A minibinder against a Spirochaetota peptidoglycan binding-like domain

The surface this binder covers is mostly one helical face of a peptidoglycan binding-like domain-containing protein from Spirochaetota, where exposed hydrophobic side chains lie among polar and charged ones. Every structure and binding outcome here comes from computation, and nothing has been measured.

Target sequence: MEKEEILKVQEACNLILNKKLGEDGIWGPKTKEALMELQKEIKVTPDGIYGPKTKNGIGIKISELFLKAESLKAYFTGSSGSSQVSSNINDFM

Starting binder, 93 residues: MDEKLLKKLSKEYDRIVSKEKASKKDYKSLESLIIEFVEGSSPSMDEVEEVHKRMVSIYEKHMDNDALLDNPHDVFMSFFFMFMTAAFAKAAQ

Modelled complex:
């Protein structure tokens, strides 16, 4: 695995599972253990191997979290349960 | 939420996801139904989240069928993008 891939796995585990992995791009036992837990959450084989099915499942899980955040944002910032949804995706780049 | 339009959208999405390769005509059909649903339902962000969960469930039904190659993921991500674009545009009105 490339350093960038390891870093993205660590970031995803921290975001999705509320882990506190070091986001250092270094593969260790804690990173593998967290990946196995993440694989269970996204319903793929929990073998600790970062493959295409795991990558795809993480992306789908992130889309779920994105929409949950948008729903909560609409609730806490709206006066009638309606709010302007952000169309500026560049805010996340 | 318009349950008849949601059922129609879900059936078409499931049909398209279950192919080895969605066609240009398939994506146009899906886009048309997305627009019809969004215009007919004016979904809240909670309802957008519910539709998303349904599409994830349909994806998960097909995700382990290796005969479908990358099609379930490709259709899901295209649906997600088209649906979010339409729903955000409607909410901004």
């Amino acid at each position: 695995m490339e350093k960038e891939e390891i870093l993205k796995v660590q970031e995803a585990c921290n975001l999705i599972l509320n882990k506190k992995l070091g986001e250092d791009g270094i593969w260790g036992p804690k990173t593998k253990e967290a990946l196995m837990e993440l694989q269970k959450e996204i319903k793929v084989t929990p073998d600790g191997i970062y493959g295409p099915k795991t990558k795809n499942g993480i992306g789908i899980k992130i889309s779920e979290l994105f929409l949950k955040a948008e729903s909560l944002k609409a609730y806490f910032t709206g006066s009638s349960g309606s709010s302007q949804v952000s169309s500026n995706i560049n805010d996340f780049m | 939420m318009d349950e008849k339009l949601l059922k129609k959208l879900s059936k078409e999405y499931d049909r398209i996801v279950s192919k080895e390769k969605a066609s240009k005509k398939d994506y146009k059909s899906l886009e048309s139904l997305i627009i019809e649903f969004v215009e007919g339902s004016s979904p809240s962000m909670d309802e957008v989240e519910e539709v998303h969960k349904r599409m994830v469930s349909i994806y998960e039904k097909h995700m382990d069928n290796d005969a479908l190659l990358d099609n379930p993921h490709d259709v899901f991500m295209s649906f997600f993008f088209m649906f979010m674009t339409a729903a955000f545009a409607k909410a901004a009105q």

The binder initially meets the target with helices 3 and 4. Its Val56, Tyr59 and Phe76 gather around target Ile60, while its Phe80 and Met84 lie against target Leu67. Binder His52 hydrogen-bonds to target Ser63, and binder Asp64 and Asp66 pair with target Lys53. Each variant is made from the best design so far, the baseline, and compared with it.

Tyr59→Ile, in helix 3, is expected to enhance affinity and becomes the baseline. The tyrosine rests on target Ile60, whereas the isoleucine meets target Asn56 in a shifted pose. Binder Met63 also reaches that asparagine, and binder Asp70 and His73 engage target Lys55, while contacts with target Ser71 and Ala74 are lost. The smaller side chain may let this end of the helix settle closer.

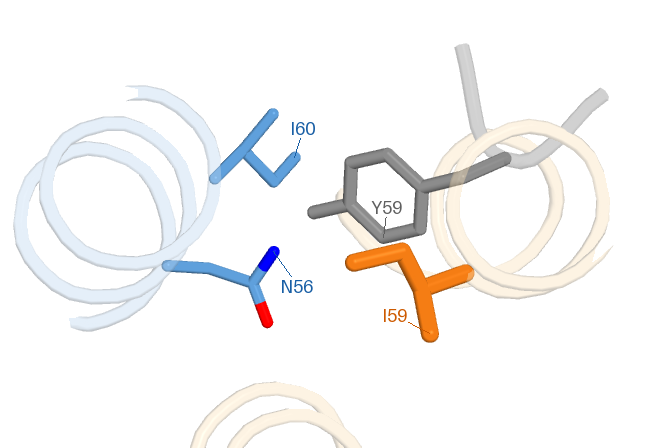
Tyr59→Ile, with the old side chain in gray, the new one in orange, and target Asn56 and Ile60 in blue. Only one of the repeated predictions is pictured each time, with dashes for its possible hydrogen bonds; the discussion ignores those that don't recur across predictions.

Asp14→Lys, in helix 1, is predicted to be deleterious. Neither side chain keeps contact with the target, yet the pose moves and binder His73 loses its hydrogen bond to the backbone of target Lys55. Any effect of the charge reversal is presumably indirect.

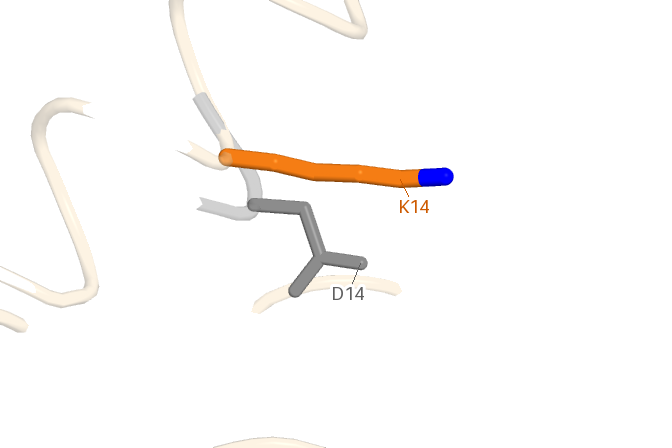
Asp14→Lys, with no target residue near enough to draw.

With Met63→Tyr, in helix 3, the design is less likely to bind, by the model. Both side chains touch target Asn56 and Ile60, so the contacts do not explain why the flexible methionine fares better than the ring.

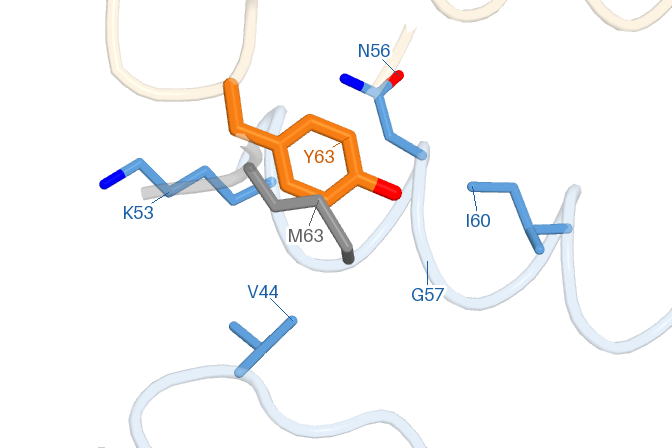
Met63→Tyr beside target Lys53, Asn56 and Ile60.

Val56→Trp, also in helix 3, is expected to reduce affinity sharply. The valine sits against target Ile60, and with tryptophan the binder can no longer be placed reliably. An indole is probably too large for a space that suits a compact aliphatic group.

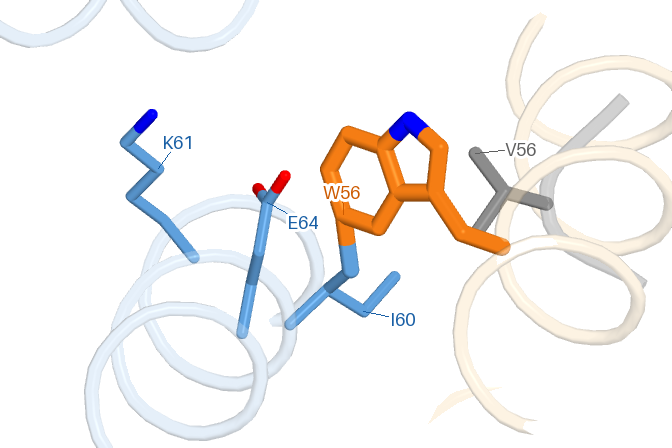
Val56→Trp with target Ile60, Lys61 and Glu64.

In helix 4, Phe76→Leu is predicted to be strongly deleterious. The phenyl ring spans target Ile60 and Ser63, and the variant has no dependable binding mode. Leucine is still hydrophobic, which suggests that the ring's reach or flat shape matters.

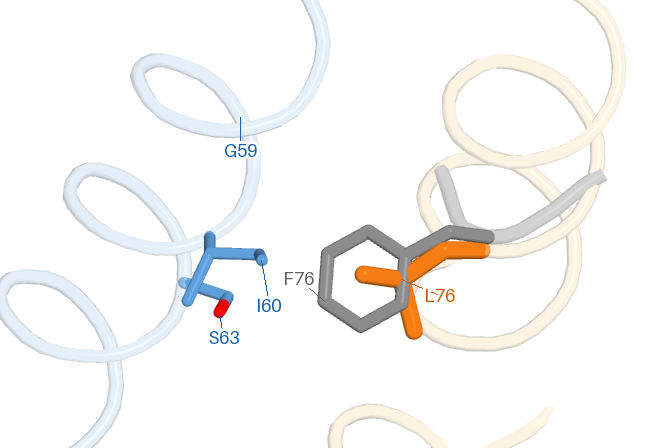
Phe76→Leu laid onto the baseline pose, with target Gly59, Ile60 and Ser63.

Val56→Glu makes the design far less likely to bind, by the model, and leaves its placement uncertain. A carboxylate against target Ile60 would be costly to strip of water. Taken with the tryptophan result, this suggests a site that needs something both small and nonpolar.

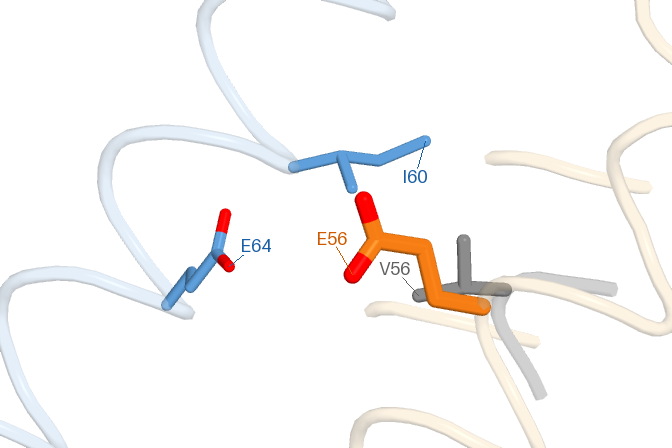
Val56→Glu near target Ile60 and Glu64.

Asp64→Thr, in the loop between helices 3 and 4, is expected to reduce affinity greatly. The aspartate lies against target Lys53, whereas the threonine has no lasting partner. The salt bridge and hydrogen bond to target Lys55 also disappear, despite new packing elsewhere. The negative charge may help position the loop beside these lysines.

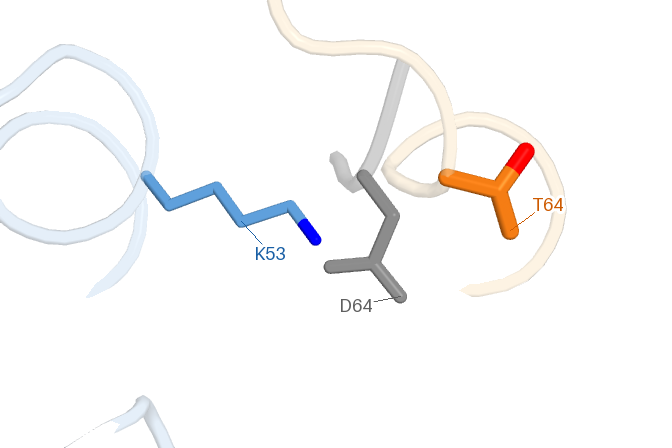
Asp64→Thr next to target Lys53.

Pro72→Ile, in helix 4, is predicted to be beneficial and is carried forward. Either residue only grazes target Asn56, but the pose shifts. Binder Leu69 now meets target Pro52 and Lys53, and binder His52 settles against target Ser63, while the polar links to target Lys55 are given up. Proline lacks the amide hydrogen that a regular helix uses, so the benefit plausibly comes through the backbone.

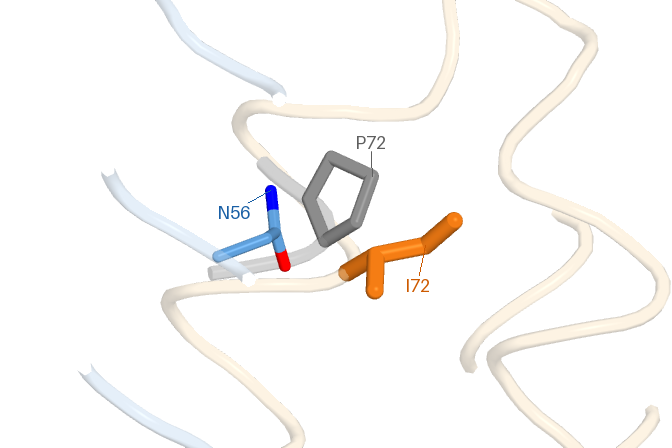
Pro72→Ile beside target Asn56.

Leu69→Ser/Asp70→Val/Ile72→Asn/Met84→Val, all in helix 4, is much less likely to bind, by the model. Binder Ser69 keeps target Pro52, which binder Val70 also touches, but loses the leucine's packing against target Lys53 and its backbone hydrogen bond to target Asn56. Binder Val84 retains target Phe66 but no longer reaches Leu67. Shorter side chains seem to loosen both ends of the interface, though no single replacement can be blamed.

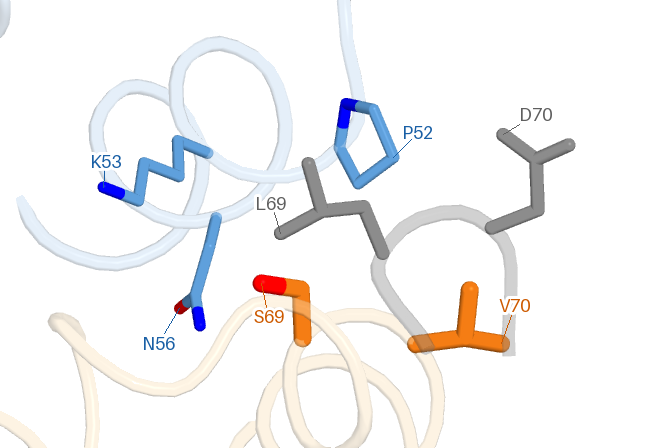
Leu69→Ser/Asp70→Val with target Pro52, Lys53 and Asn56.

For Glu49→Asn/Met63→Ile/Leu69→Met/Phe76→His, a large reduction in affinity is expected. No well-defined complex emerges. In the baseline, binder Glu49 is marginal, but the other three cover the target from Pro52 to Ser63. A polar imidazole against target Ile60 is a reasonable suspect, given how sensitive binder position 76 appears, although it is not tested alone.

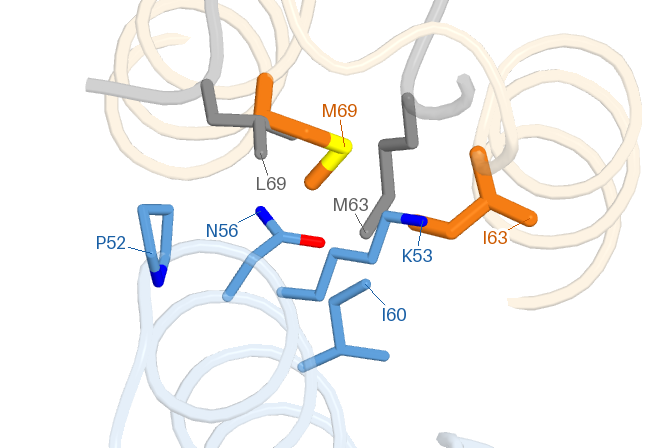
Met63→Ile/Leu69→Met with target Pro52, Lys53, Asn56 and Ile60.

His52→Tyr/Asp66→Ala/His73→Val/Phe76→Tyr is predicted to be severely deleterious, with no trustworthy pose. In the baseline, binder His52 hydrogen-bonds to target Ser63 and lies against Glu64 and Leu67, while binder His73 contacts target Lys55 and Asn56. Losing both histidines and adding a hydroxyl near target Ile60 could each do harm, and their shares cannot be separated.

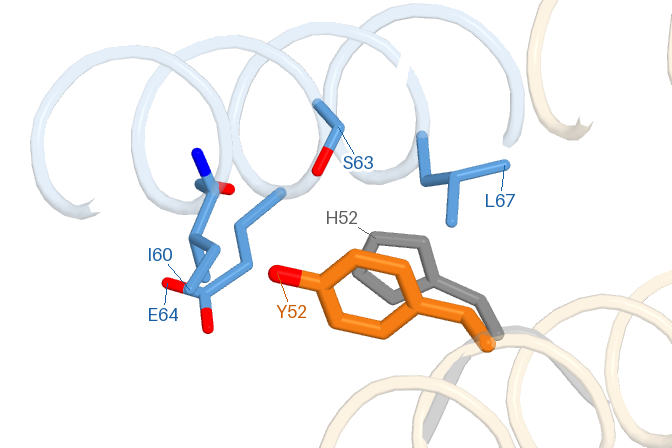
His52→Tyr laid onto the baseline pose, with target Ile60, Ser63, Glu64 and Leu67.

His62→Lys/Asp66→Glu/Phe81→Gly/Phe88→Lys is more likely to bind, by the model, and all four replacements enter the baseline. The visible change is late in helix 4, where Phe88 leans on target Phe66 and Glu70. The lysine instead forms a salt bridge with that glutamate and touches target Ile89. Binder positions 62 and 81 make no persistent contact, and 66 only brushes target Lys53. The new charge pair is a tempting explanation, but this variant does not isolate it.

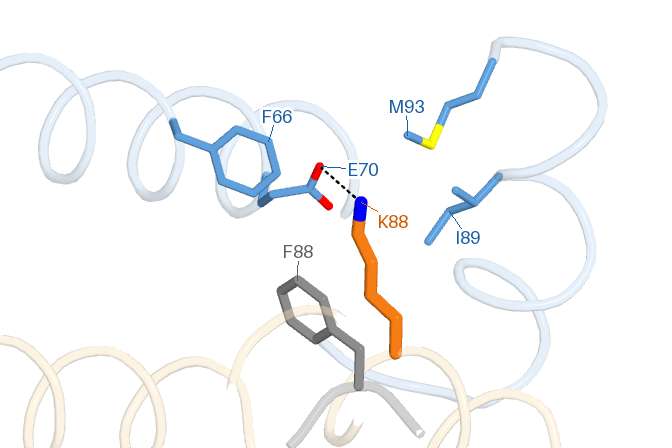
Phe88→Lys among target Phe66, Glu70, Ile89 and Met93.

Glu49→Gln, in helix 3, is predicted to be neutral and is not kept. Acid and amide alike just skim target Leu67, so the charge appears to matter little in this pose.

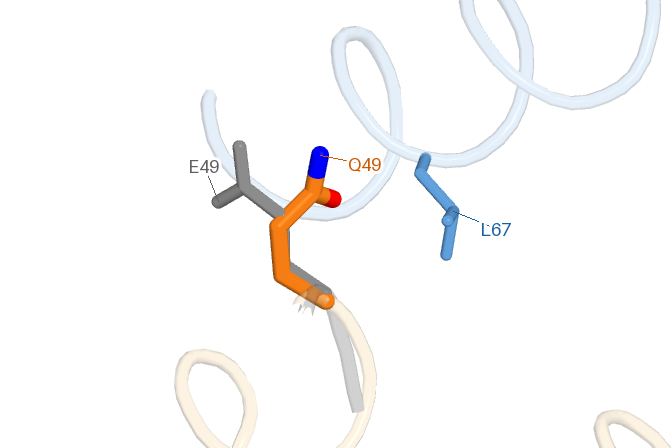
Glu49→Gln near target Leu67.

Lys24→Asp/Met63→Phe/Thr85→Ser/Lys88→Leu is expected to leave affinity about the same, so the baseline stands. Binder Phe63 keeps target Asn56 and adds Ile60, while binder Leu88 trades the salt bridge for packing against target Phe66 and Glu70. The other two positions have no stable target partner. Either the salt bridge is dispensable or the added packing makes up for it.

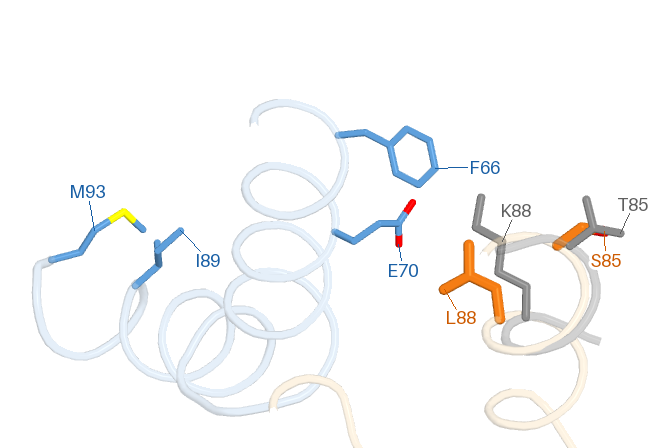
Thr85→Ser/Lys88→Leu with target Phe66, Glu70, Ile89 and Met93.

By the model, Ile59→Val/Leu69→Phe/Asp70→Val/Ala92→Leu is far less likely to bind. Binder Ile59 rests on target Ile60 in this baseline, and the shorter valine scarcely reaches it. Binder Phe69 preserves the leucine's contacts, Val70 loses a faint touch on target Pro52, and binder position 92 stays out of the interface. Thinner cover over target Ile60 may contribute, but the contact changes look modest for so large a drop.

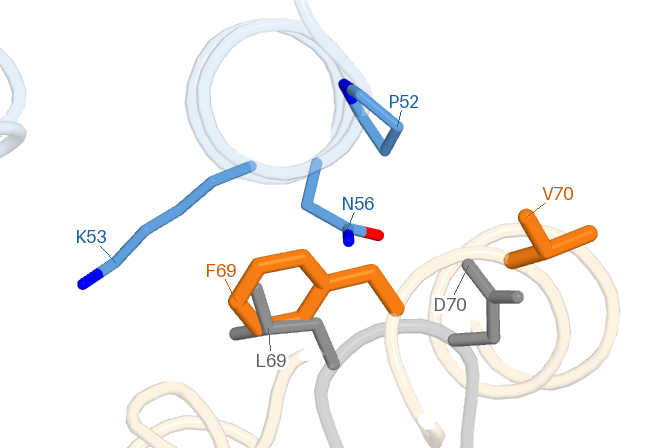
Leu69→Phe/Asp70→Val beside target Pro52, Lys53 and Asn56.

Lys88→Ile on its own is predicted to be neutral, and the lysine stays. Isoleucine still lies against target Glu70 but cannot pair with its charge. The salt bridge therefore seems unnecessary, which cautions against crediting it for the earlier gain.

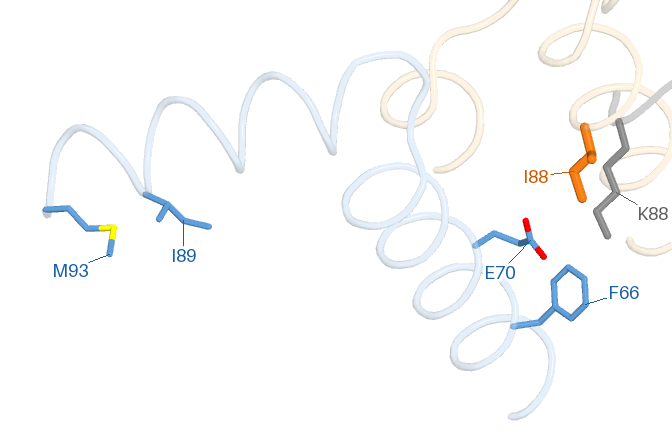
Lys88→Ile with target Phe66, Glu70, Ile89 and Met93.

Leu69→Val is expected to reduce affinity. Valine still touches target Pro52 and Lys53, but the backbone hydrogen bonds from binder positions 69 and 73 to target Asn56 are lost, and binder Phe76 leaves target Ser63. A different hydrogen bond to the asparagine and a salt bridge from binder Glu66 to target Lys53 apparently do not compensate. A short, β-branched residue may seat helix 4 less well.

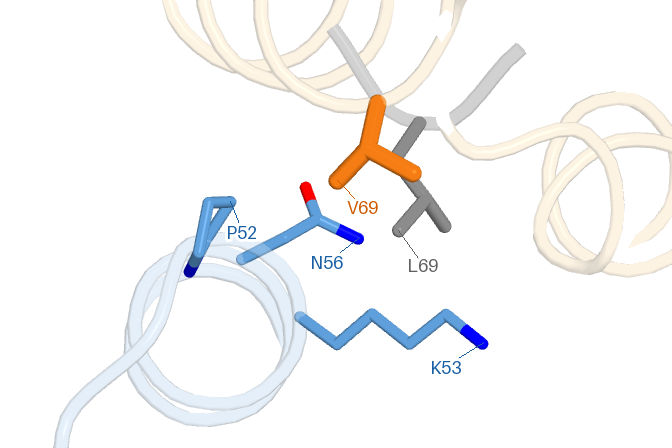
Leu69→Val against target Pro52, Lys53 and Asn56.

Val56→Thr/Leu69→Lys/Met77→Gln/Ala92→Gly is predicted to be highly deleterious, and the binder finds no convincing orientation. The first three replacements put polar groups where nonpolar side chains cover target Ile60, Pro52 and Gly59, respectively, and the new lysine may also repel target Lys53. Lost hydrophobic packing is a plausible collective cause.

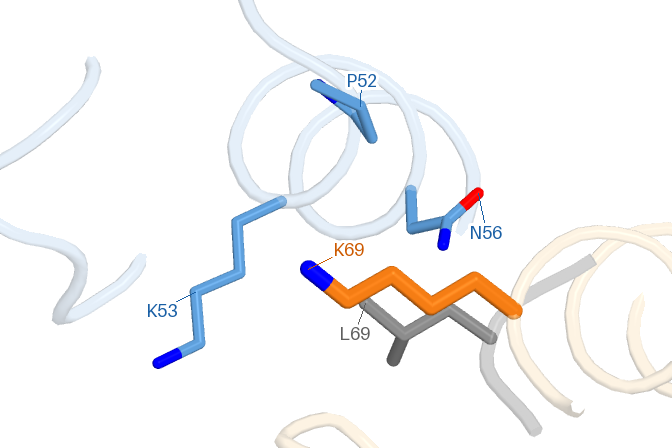
Leu69→Lys with target Pro52, Lys53 and Asn56.

Phe76→Val is expected to reduce affinity drastically. Without the ring across target Ile60 and Ser63, the complex is again poorly defined. As with leucine, a smaller aliphatic group seems unable to fill the space.

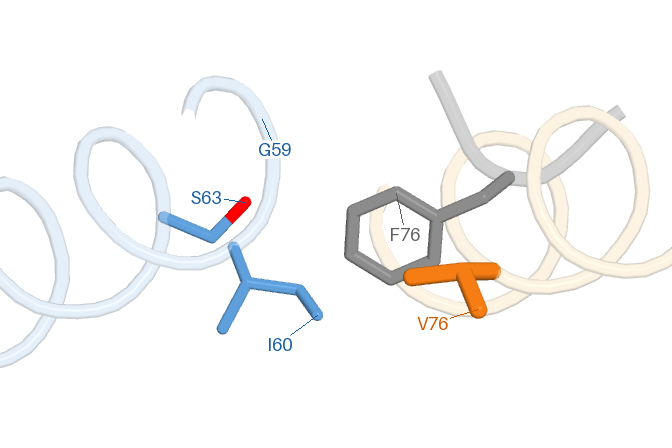
Phe76→Val near target Gly59, Ile60 and Ser63.

The best design overall carries Tyr59→Ile/His62→Lys/Asp66→Glu/Pro72→Ile/Phe81→Gly/Phe88→Lys. By the model it is far more likely to bind than the starting design, and its interface is predicted with confidence.

Final sequence: MDEKLLKKLSKEYDRIVSKEKASKKDYKSLESLIIEFVEGSSPSMDEVEEVHKRMVSIIEKKMDNEALLDNIHDVFMSFFGMFMTAAKAKAAQ

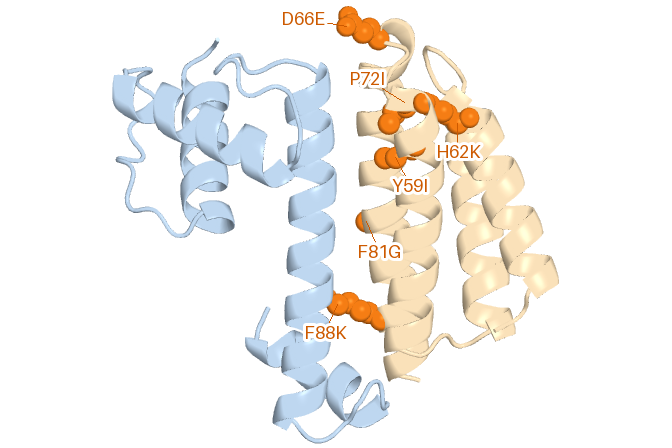
The final complex, with the target in pale blue, the binder in pale orange and the side chains that differ from the start as orange spheres.

The predictions favor a close nonpolar fit around target Ile60, supplied by a compact valine at binder position 56, isoleucine at 59 and phenylalanine at 76. Next to this cluster, binder His52 hydrogen-bonds to target Ser63, binder Met77 covers target Gly59, and binder Phe80 and Met84 cover target Phe66 and Leu67, although none of these is varied alone. Early in helix 4, the favored arrangement has leucine at 69 against target Pro52 and Lys53, isoleucine in place of proline at 72, and backbone hydrogen bonds to target Asn56. At the rim, binder position 49 accepts glutamate or glutamine, and 88 accepts lysine or an aliphatic residue.

The predictions argue most clearly against bulk or charge at binder position 56, smaller aliphatic residues at 76 and threonine in place of the loop's Asp64. Valine at 69, tyrosine at 63 and lysine at 14 are also disfavored, the last a reminder that positions outside the interface can affect how the binder sits.